# Redesigning a helical minibinder against a DUF2203 family protein

The target is a DUF2203 family protein from Marinobacter.

Target sequence: MQTNSTQTELETGELLGIENELRELKNRISQLEERLSSIKGTGGPVTLNDGWKRIENWRTLEAEMDYESVERILGPAHRIDGGIVANWYYENGGRVIFYRGSVQRWEEPN

Starting binder: DATDEFAADIKELKSARNDLAESFMDFVERVEKRAKKSPPDSEEEEELARKLRRRLKLFKERLESNAERIKSILEALKSL

Every structure and every binding effect described here was computed, not measured in a lab.

## The middle of both helices

The first variant combined arginine 34 to serine, phenylalanine 59 to leucine and isoleucine 70 to methionine. In the starting binder, Arg34 on helix 1 formed a salt bridge with the target's Glu11. On helix 2, Phe59 lay against target residues Ile18, Glu19 and Leu22, and Ile70 sat on target Ile29. The combination was predicted to be strongly damaging, so the starting binder remained the reference. Ser34 only grazed target Gln7, while Leu59 rested on target Leu15, Glu19 and Leu22, and Met70 kept Ile29. Binder residues Val31 and Leu56 also lost their contacts with target Glu11 and Leu15. With three changes at once, the contacts don't show which one mattered most.

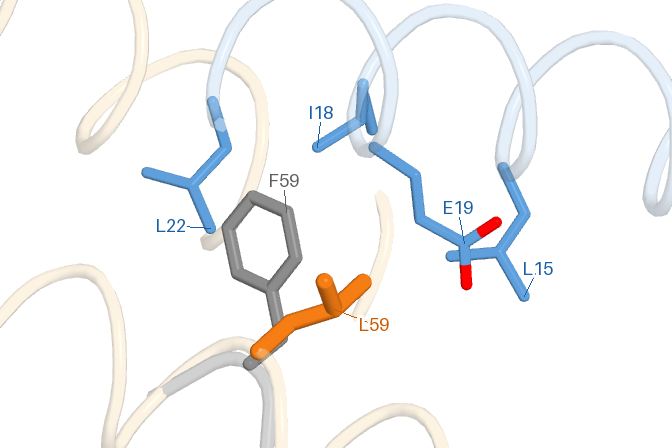
Phenylalanine 59 to leucine, with the old side chain in gray, the new one in orange and the target's Leu15, Ile18, Glu19 and Leu22 in blue. Throughout, dashed lines are the polar contacts of just the one model drawn; the text follows the consensus of the predictions, so the two can differ.

The next variant carried leucine 13 to lysine, alanine 16 to tyrosine and isoleucine 70 to leucine. Leu13, on helix 1, nestled among target Leu25, Arg28, Ile29 and Leu32. Ala16, one turn along, grazed Leu25 and Arg28, and Ile70 again covered Ile29. The calculation strongly disfavored this set, and the reference stood. The model gave no trustworthy placement for the variant, so its new contacts can't be read. A likely problem is that Lys13 brought a positive charge into a largely greasy patch that also holds the target's Arg28.

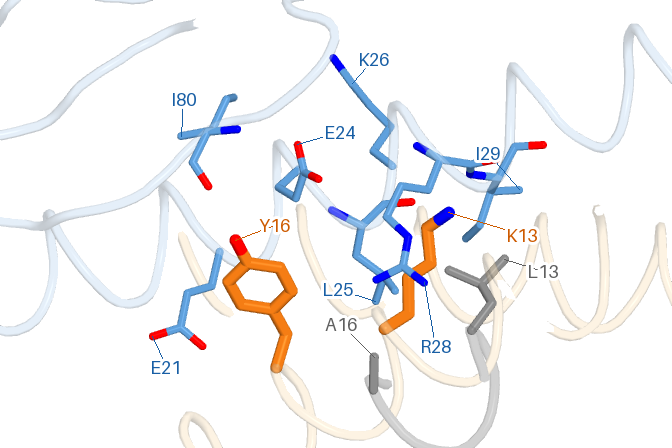
Leucine 13 to lysine and alanine 16 to tyrosine, drawn on the earlier design's pose, with target residues Glu21, Glu24, Leu25, Lys26, Arg28, Ile29 and Ile80.

Then came leucine 20 to methionine, phenylalanine 27 to histidine and leucine 48 to phenylalanine. On helix 1, Leu20 touched target Glu21 and Leu22, and Phe27 spanned Glu11, Glu14, Leu15 and Ile18. Leu48, on helix 2, sat on target Thr8. Binding was predicted to diminish greatly, leaving the reference unchanged. Again the modelled placement was too uncertain to interpret. Histidine is more polar than phenylalanine, which probably suits target Leu15 and Ile18 less well, but the other two substitutions can't be cleared.

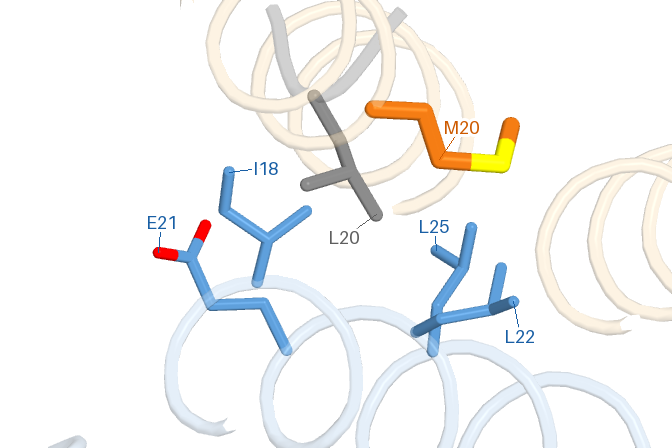
Leucine 20 to methionine, drawn on the earlier design's pose, with target residues Ile18, Glu21, Leu22 and Leu25.

Another variant made arginine 30 to leucine, glutamate 45 to valine and leucine 52 to methionine. Arg30, on helix 1, formed a salt bridge with target Glu14. Glu45, near the start of helix 2, lay on target Asn4 and hydrogen-bonded to the backbone of Ser5. Leu52, further along that helix, lightly touched Glu11, Thr12 and Leu15. This was expected to hurt badly, and the reference was kept. No reliable pose emerged. Leucine can't replace the charge that Arg30 offered to Glu14, which may be part of the cost.

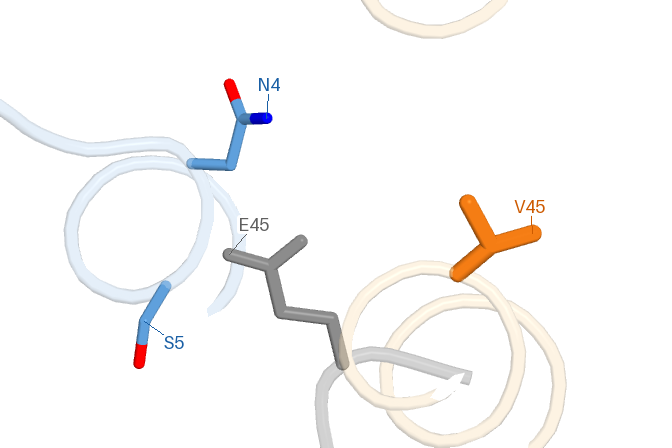
Glutamate 45 to valine, drawn on the earlier design's pose, with target residues Asn4 and Ser5.

## The far end of helix 2 and the rim of helix 1

Here the substitutions were arginine 62 to phenylalanine, alanine 76 to valine and leucine 80 to isoleucine. Arg62 and Ala76, both on helix 2, touched target Leu22 and Leu36 respectively, and Leu80, at the binder's C-terminus, touched target Lys40. The modelled interaction got weaker, and the reference held. Yet Phe62 stayed on Leu22, Val76 reached both Leu36 and Lys40, and Ile80 kept Lys40. The only listed loss was the contact between binder Leu63 and target Leu22, which hardly explains the result.

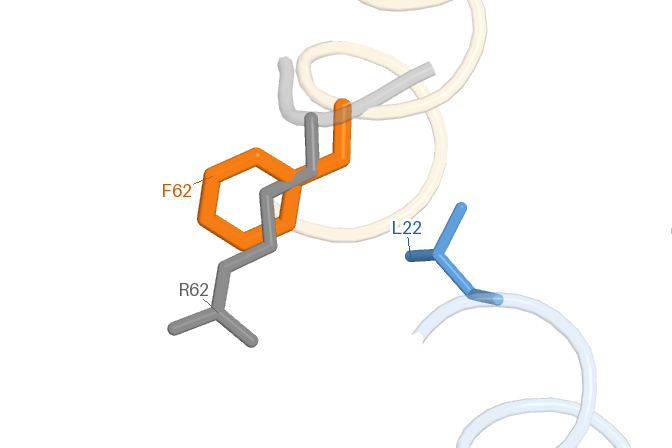
Arginine 62 to phenylalanine, with target residue Leu22.

Glutamate 12 to asparagine, phenylalanine 59 to tyrosine and leucine 80 to alanine were tried together next. Glu12, on helix 1, only brushed target Arg28; Phe59 and Leu80 had the contacts already described. The trio was predicted to be damaging and was not carried forward. Asn12 still brushed Arg28, and Tyr59 gained a hydrogen bond to target Glu19 while also resting on Leu15, Ile18 and Leu22. Ala80, however, had no lasting contact with the target. Its shorter side chain may have contributed to the loss.

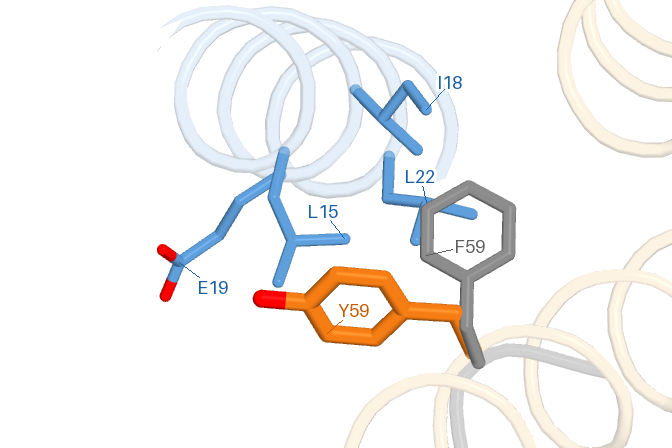
Phenylalanine 59 to tyrosine, with target residues Leu15, Ile18, Glu19 and Leu22.

A further variant had glutamate 12 to tryptophan, leucine 13 to valine and arginine 55 to alanine. Glu12 and Leu13 were as before, while Arg55, on helix 2, lay on target Leu15 and formed a salt bridge with Glu19. The calculation strongly disfavored it, so the reference didn't change. The model couldn't place this variant dependably. Alanine has no charge to offer Glu19, a plausible contributor, though the substitutions weren't separated.

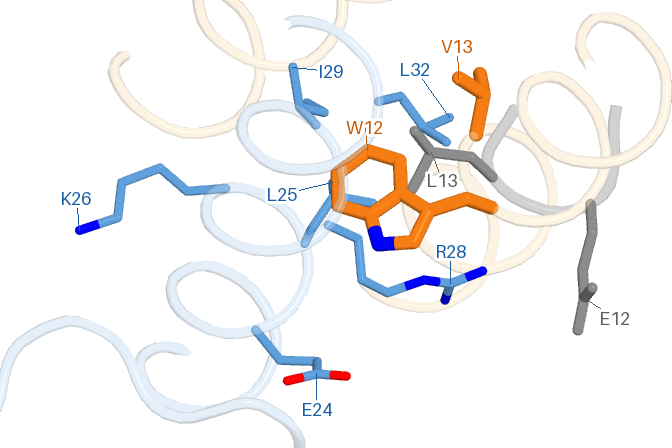
Glutamate 12 to tryptophan and leucine 13 to valine, drawn on the earlier design's pose, with target residues Glu24, Leu25, Lys26, Arg28, Ile29 and Leu32.

## Helix 2 at positions 52, 59 and 76

Three helix 2 positions changed in this variant: leucine 52 to asparagine, phenylalanine 59 to serine and alanine 76 to glycine. Leu52 had grazed target Glu11, Thr12 and Leu15; Phe59 had covered Ile18, Glu19 and Leu22; Ala76 had sat on Leu36. Together they were predicted to be advantageous, and all three passed into the new reference. Asn52 formed a hydrogen bond with target Thr12 and rested on Leu15. Ser59 and Gly76 made only light contacts. Elsewhere, binder Phe24 reached target Ile18, Arg34 lay against Glu11, and Ile73 met Leu32, although Leu13 lost Leu25. The polar match between Asn52 and Thr12 may have helped, but no variant isolated it.

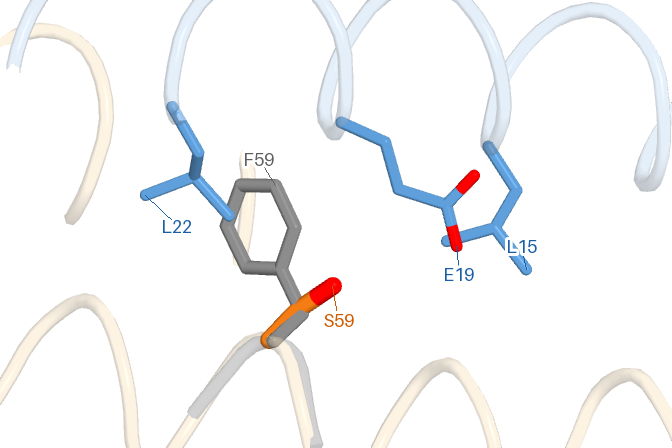
Phenylalanine 59 to serine, with target residues Leu15, Glu19 and Leu22.

From that reference came glutamate 12 to glutamine, alanine 49 to serine and glycine 76 to tyrosine. Glu12 and Gly76 made only light contacts, with target Arg28 and with Leu36 and Lys40, and Ala49 on helix 2 had none that lasted. This was expected to hurt, and the reference stayed. Gln12 still skimmed Arg28, Ser49 skimmed Thr8, and Tyr76 settled on Leu36 and Lys40. But binder Leu80 lost target Ile39 and Lys40, and Ile73 lost Leu32. Perhaps the bulky tyrosine disturbed these neighbors.

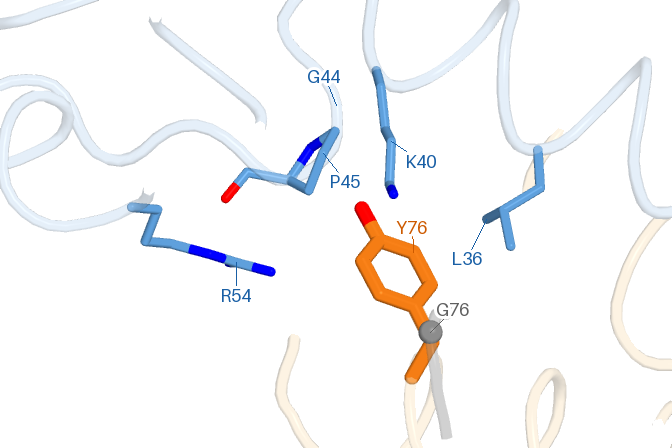
Glycine 76 to tyrosine, with target residues Leu36, Lys40, Gly44, Pro45 and Arg54.

## Aromatic and charged side chains along the target helix

The next variant paired two substitutions on helix 1, phenylalanine 6 to tyrosine and phenylalanine 27 to tyrosine, with arginine 69 to glutamate on helix 2. Phe6 packed among target Leu32, Arg35, Leu36 and Ile39, and Phe27 covered Glu11 to Ile18. Arg69 touched Ile29, hydrogen-bonded to Ser30 and formed a salt bridge with Glu33. Binding was predicted to fall sharply, and the reference was retained. Both tyrosines kept the old packing and added hydrogen bonds to the target's backbone, at Leu36 and Glu11. Glu69 switched its salt bridge to target Lys26 and lost Ser30 and Glu33. A negative side chain near Glu33 is probably unfavorable, though the tyrosines might also have contributed.

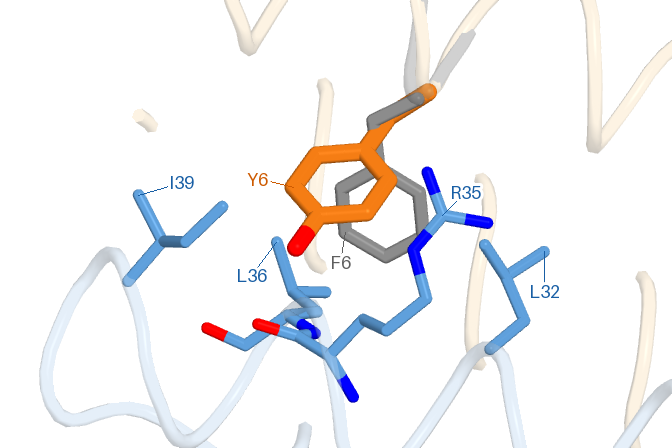
Phenylalanine 6 to tyrosine, with target residues Leu32, Arg35, Leu36 and Ile39.

Arginine 17 to alanine, leucine 48 to methionine and isoleucine 73 to valine followed. Arg17, on helix 1, touched target Leu25. On helix 2, Leu48 touched Thr8, and Ile73 touched Leu32 and Glu33. These were predicted to be tolerated, with essentially no change, and the reference was kept. Ala17 barely met Leu25, but Met48 and Val73 preserved their predecessors' contacts. Like the residues they replaced, both are nonpolar, which may be why so little changed.

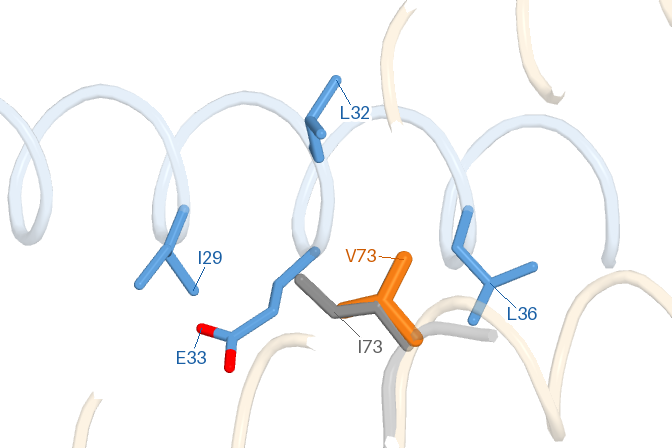
Isoleucine 73 to valine, with target residues Ile29, Leu32, Glu33 and Leu36.

Another set was glutamate 12 to tyrosine, arginine 55 to methionine and arginine 69 to lysine. The two arginines held salt bridges to target Glu19 and Glu33, while Glu12 merely brushed Arg28. The modelled interaction got weaker, and the reference remained. Tyr12 had no lasting contact, Met55 lay on target Leu15 and Leu16, and Lys69 kept only Ile29. Binder Arg62 did pick up a salt bridge with Glu19, and Asn52 hydrogen-bonded to the backbone of Thr8. The two salt bridges lost at 55 and 69 are a reasonable suspect.

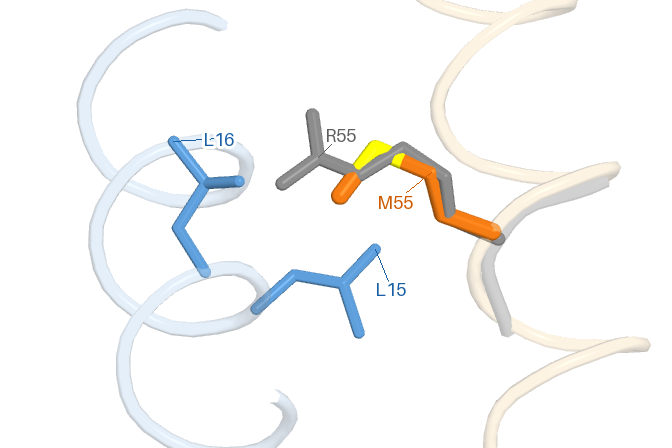
Arginine 55 to methionine, with target residues Leu15 and Leu16.

Lysine 33 to glutamate, arginine 34 to asparagine and serine 65 to lysine came next. Lys33 on helix 1 and Ser65 on helix 2 had no lasting target contact. Arg34 lay on target Gln7 and Glu11, hydrogen-bonded to Thr8 and formed a salt bridge with Glu11. The calculation rated the variant about level with the reference, which was kept. Glu33 and Lys65 still touched nothing steadily, and Asn34 stayed on Gln7 with a hydrogen bond to Glu11. That remaining polar contact may have softened the loss of charge.

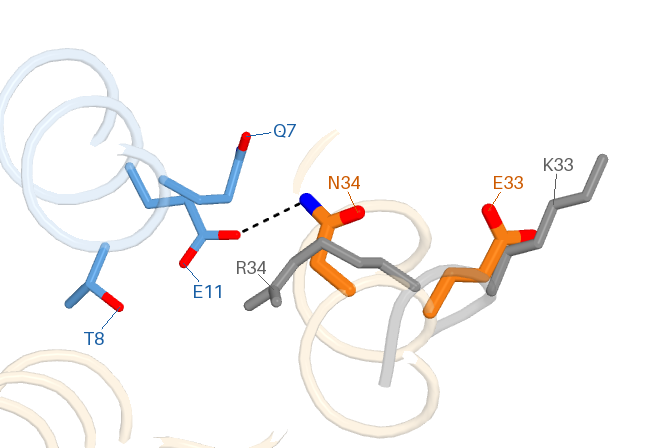
Lysine 33 to glutamate and arginine 34 to asparagine, with target residues Gln7, Thr8 and Glu11.

## The edges of the interface and the target's Asn4 end

This variant contained glutamate 5 to arginine, alanine 49 to arginine and asparagine 66 to alanine. Glu5, at the start of helix 1, skimmed target Arg35. On helix 2, Ala49 had no lasting contact and Asn66 sat on target Ile29. The set was predicted to boost binding, so all three substitutions joined the reference. Arg5 still only skimmed Arg35, Arg49 lightly touched Asn4 and Thr8, and Ala66 barely met Ile29. Binder Arg34 gained a hydrogen bond to Asn4 but lost its packing on Glu11. These small shifts don't account clearly for the gain.

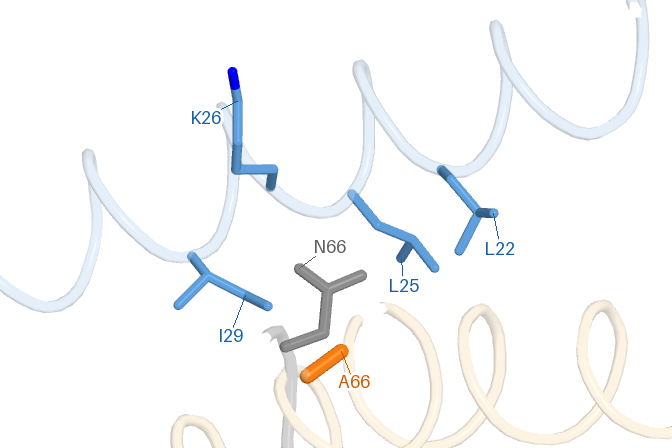
Asparagine 66 to alanine, with target residues Leu22, Leu25, Lys26 and Ile29.

Leucine 13 to valine returned in new company, with arginine 34 to leucine and serine 38 to asparagine. Leu13 still covered target Leu25, Arg28, Ile29 and Leu32. Arg34 now hydrogen-bonded to Asn4 and Thr8, touched Gln7 and held its salt bridge with Glu11, while Ser38, in the loop between the helices, grazed Asn4. The result was predicted to be neutral, and the reference didn't move. Val13 kept Arg28 and Leu32, Leu34 kept only Gln7, and Asn38 rested more fully on Asn4. Valine is smaller than leucine but still greasy, which may be enough at position 13.

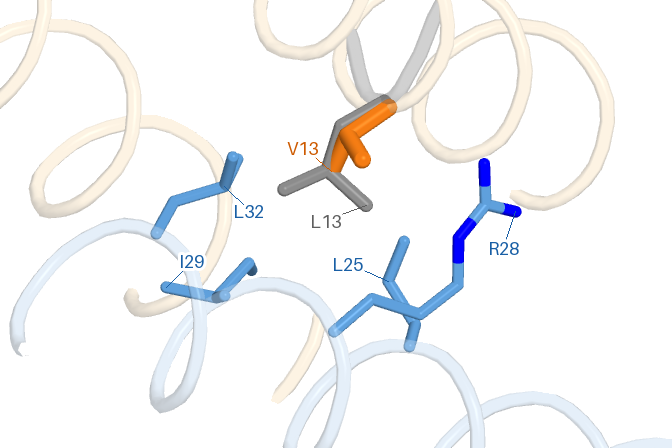
Leucine 13 to valine, with target residues Leu25, Arg28, Ile29 and Leu32.

Arginine 34 to leucine was then combined with glutamate 45 to aspartate and arginine 55 to serine. Glu45 touched target Asn4 and Thr8 and hydrogen-bonded to Thr8; Arg55 kept its contacts with Leu15 and Glu19. This was predicted to be strongly damaging, and the reference survived. No dependable pose was found. Since Leu34 had just been tolerated in other company, suspicion falls more on 45 and 55, where serine removed the charge facing Glu19.

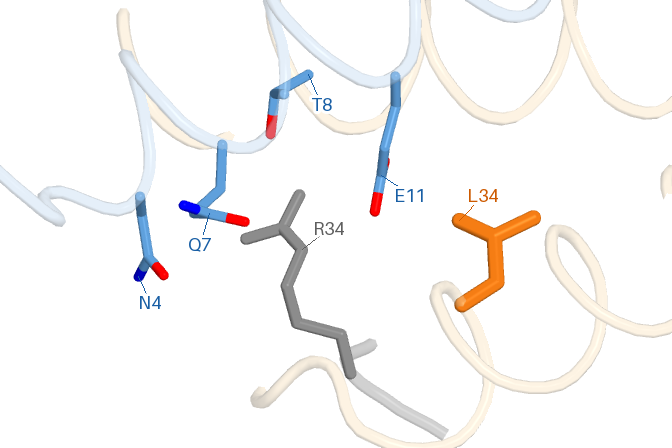
Arginine 34 to leucine, drawn on the earlier design's pose, with target residues Asn4, Gln7, Thr8 and Glu11.

## Phe24, Phe27 and the two ends of helix 2

Phenylalanine 24 to methionine, aspartate 41 to leucine and leucine 80 to asparagine were tested together. Phe24, on helix 1, sat on target Ile18; Asp41, in the loop, on Asn4; and Leu80 on Ile39 and Lys40. The calculation disfavored them heavily, and the reference was kept. The whole modelled pose shifted. Met24 barely met Ile18, Leu41 kept Asn4, and Asn80 kept Lys40 but not Ile39. Polar asparagine is probably a poorer partner for Ile39, though that alone needn't explain so large a drop.

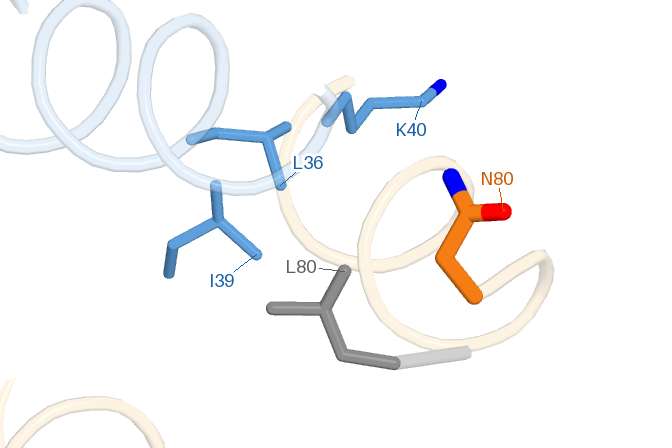
Leucine 80 to asparagine, with target residues Leu36, Ile39 and Lys40.

On helix 2, glutamate 45 to lysine, leucine 48 to glutamine and isoleucine 70 to valine formed another variant. Glu45 touched Asn4 and Thr8, Leu48 touched Thr8, and Ile70 touched Ile29, all on the target. It was expected to hurt, and the reference stayed in place. Lys45 moved to target Ser5, losing the hydrogen bond to Thr8, while Gln48 and Val70 kept their contacts. Binder Arg34 also lost its hydrogen bonds to Asn4 and Thr8. The reversed charge at 45 may have upset this polar corner.

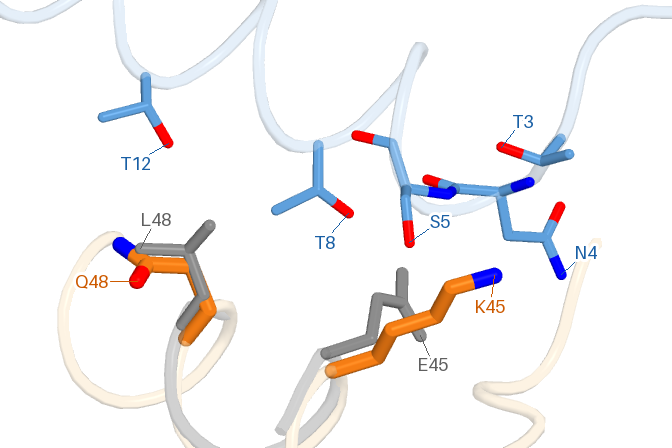
Glutamate 45 to lysine and leucine 48 to glutamine, with target residues Thr3, Asn4, Ser5, Thr8 and Thr12.

Phenylalanine 24 to isoleucine, phenylalanine 27 to valine and arginine 49 to leucine made up the following variant. Phe24 sat on target Ile18, Phe27 spanned Glu11, Glu14, Leu15 and Ile18, and Arg49 grazed Asn4 and Thr8. The modelled interaction got weaker, so the reference was not replaced. Ile24 held Ile18, but Val27 reached only Glu11 and Glu14, and Leu49 had no lasting contact. Binder Arg34 lost its hydrogen bonds to Asn4 and Thr8, and Arg17 lost Leu25. Valine is probably too small to cover what Phe27 covered.

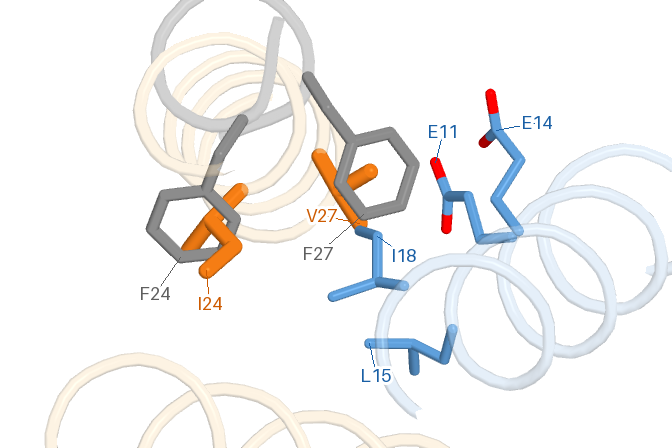
Phenylalanine 24 to isoleucine and phenylalanine 27 to valine, with target residues Glu11, Glu14, Leu15 and Ile18.

The best design overall was therefore the reference carrying Arg5, Arg49, Asn52, Ser59, Ala66 and Gly76, predicted to bind better than the starting binder.

Best design: DATDRFAADIKELKSARNDLAESFMDFVERVEKRAKKSPPDSEEEEELRRKNRRRLKLSKERLESAAERIKSILEGLKSL

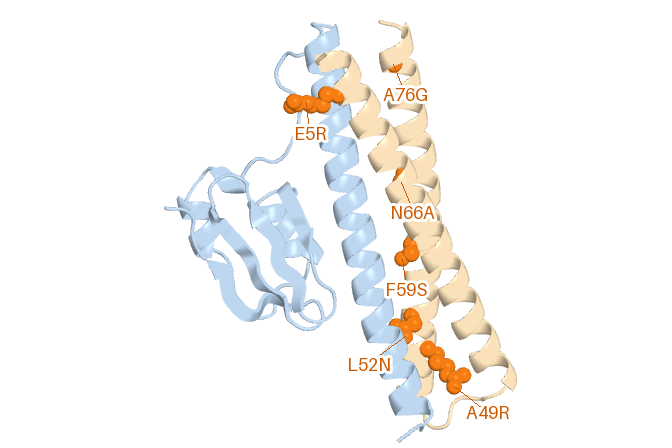
The whole final complex, with the target in pale blue, the binder in pale orange and the side chains that differ from the start as orange spheres.

## What this target wants from a binder

The predictions favor a greasy strip on helix 1 against the target's long helix. Phe6, Leu13, Phe24 and Phe27 carry it. Every replacement tried at 6, 24 and 27 fell in a losing variant, always alongside other changes. Position 13 seems to accept valine, while lysine there looks risky.

Around that strip, the predictions favor charges that answer the target's own. Arg30, Arg55 and Arg69 face Glu14, Glu19 and Glu33, and no variant that altered them held level. Glu45 belongs with them, beside Asn4 and Thr8: valine, aspartate and lysine all appeared in losing sets. Arg34 looks more forgiving, since asparagine and leucine were each tolerated once.

On helix 2, the computed gains came with asparagine at 52, serine at 59 and glycine at 76, and later with alanine at 66 and arginine at 49, plus arginine at 5 on helix 1. They arrived in two groups of three, so their separate value is unknown. Ile70 and Leu80 are best left alone on this evidence, as is Glu12, although its light contact with Arg28 doesn't explain why. Methionine at 48, valine at 73 and alanine at 17 appear safe.

What the predictions advise against is losing the arginines that face acidic residues, shrinking Phe27, or putting valine or tyrosine at 76. They also caution against judging a substitution by its contacts alone: Ser59 touched less than Phe59 did, yet it belongs to the best design.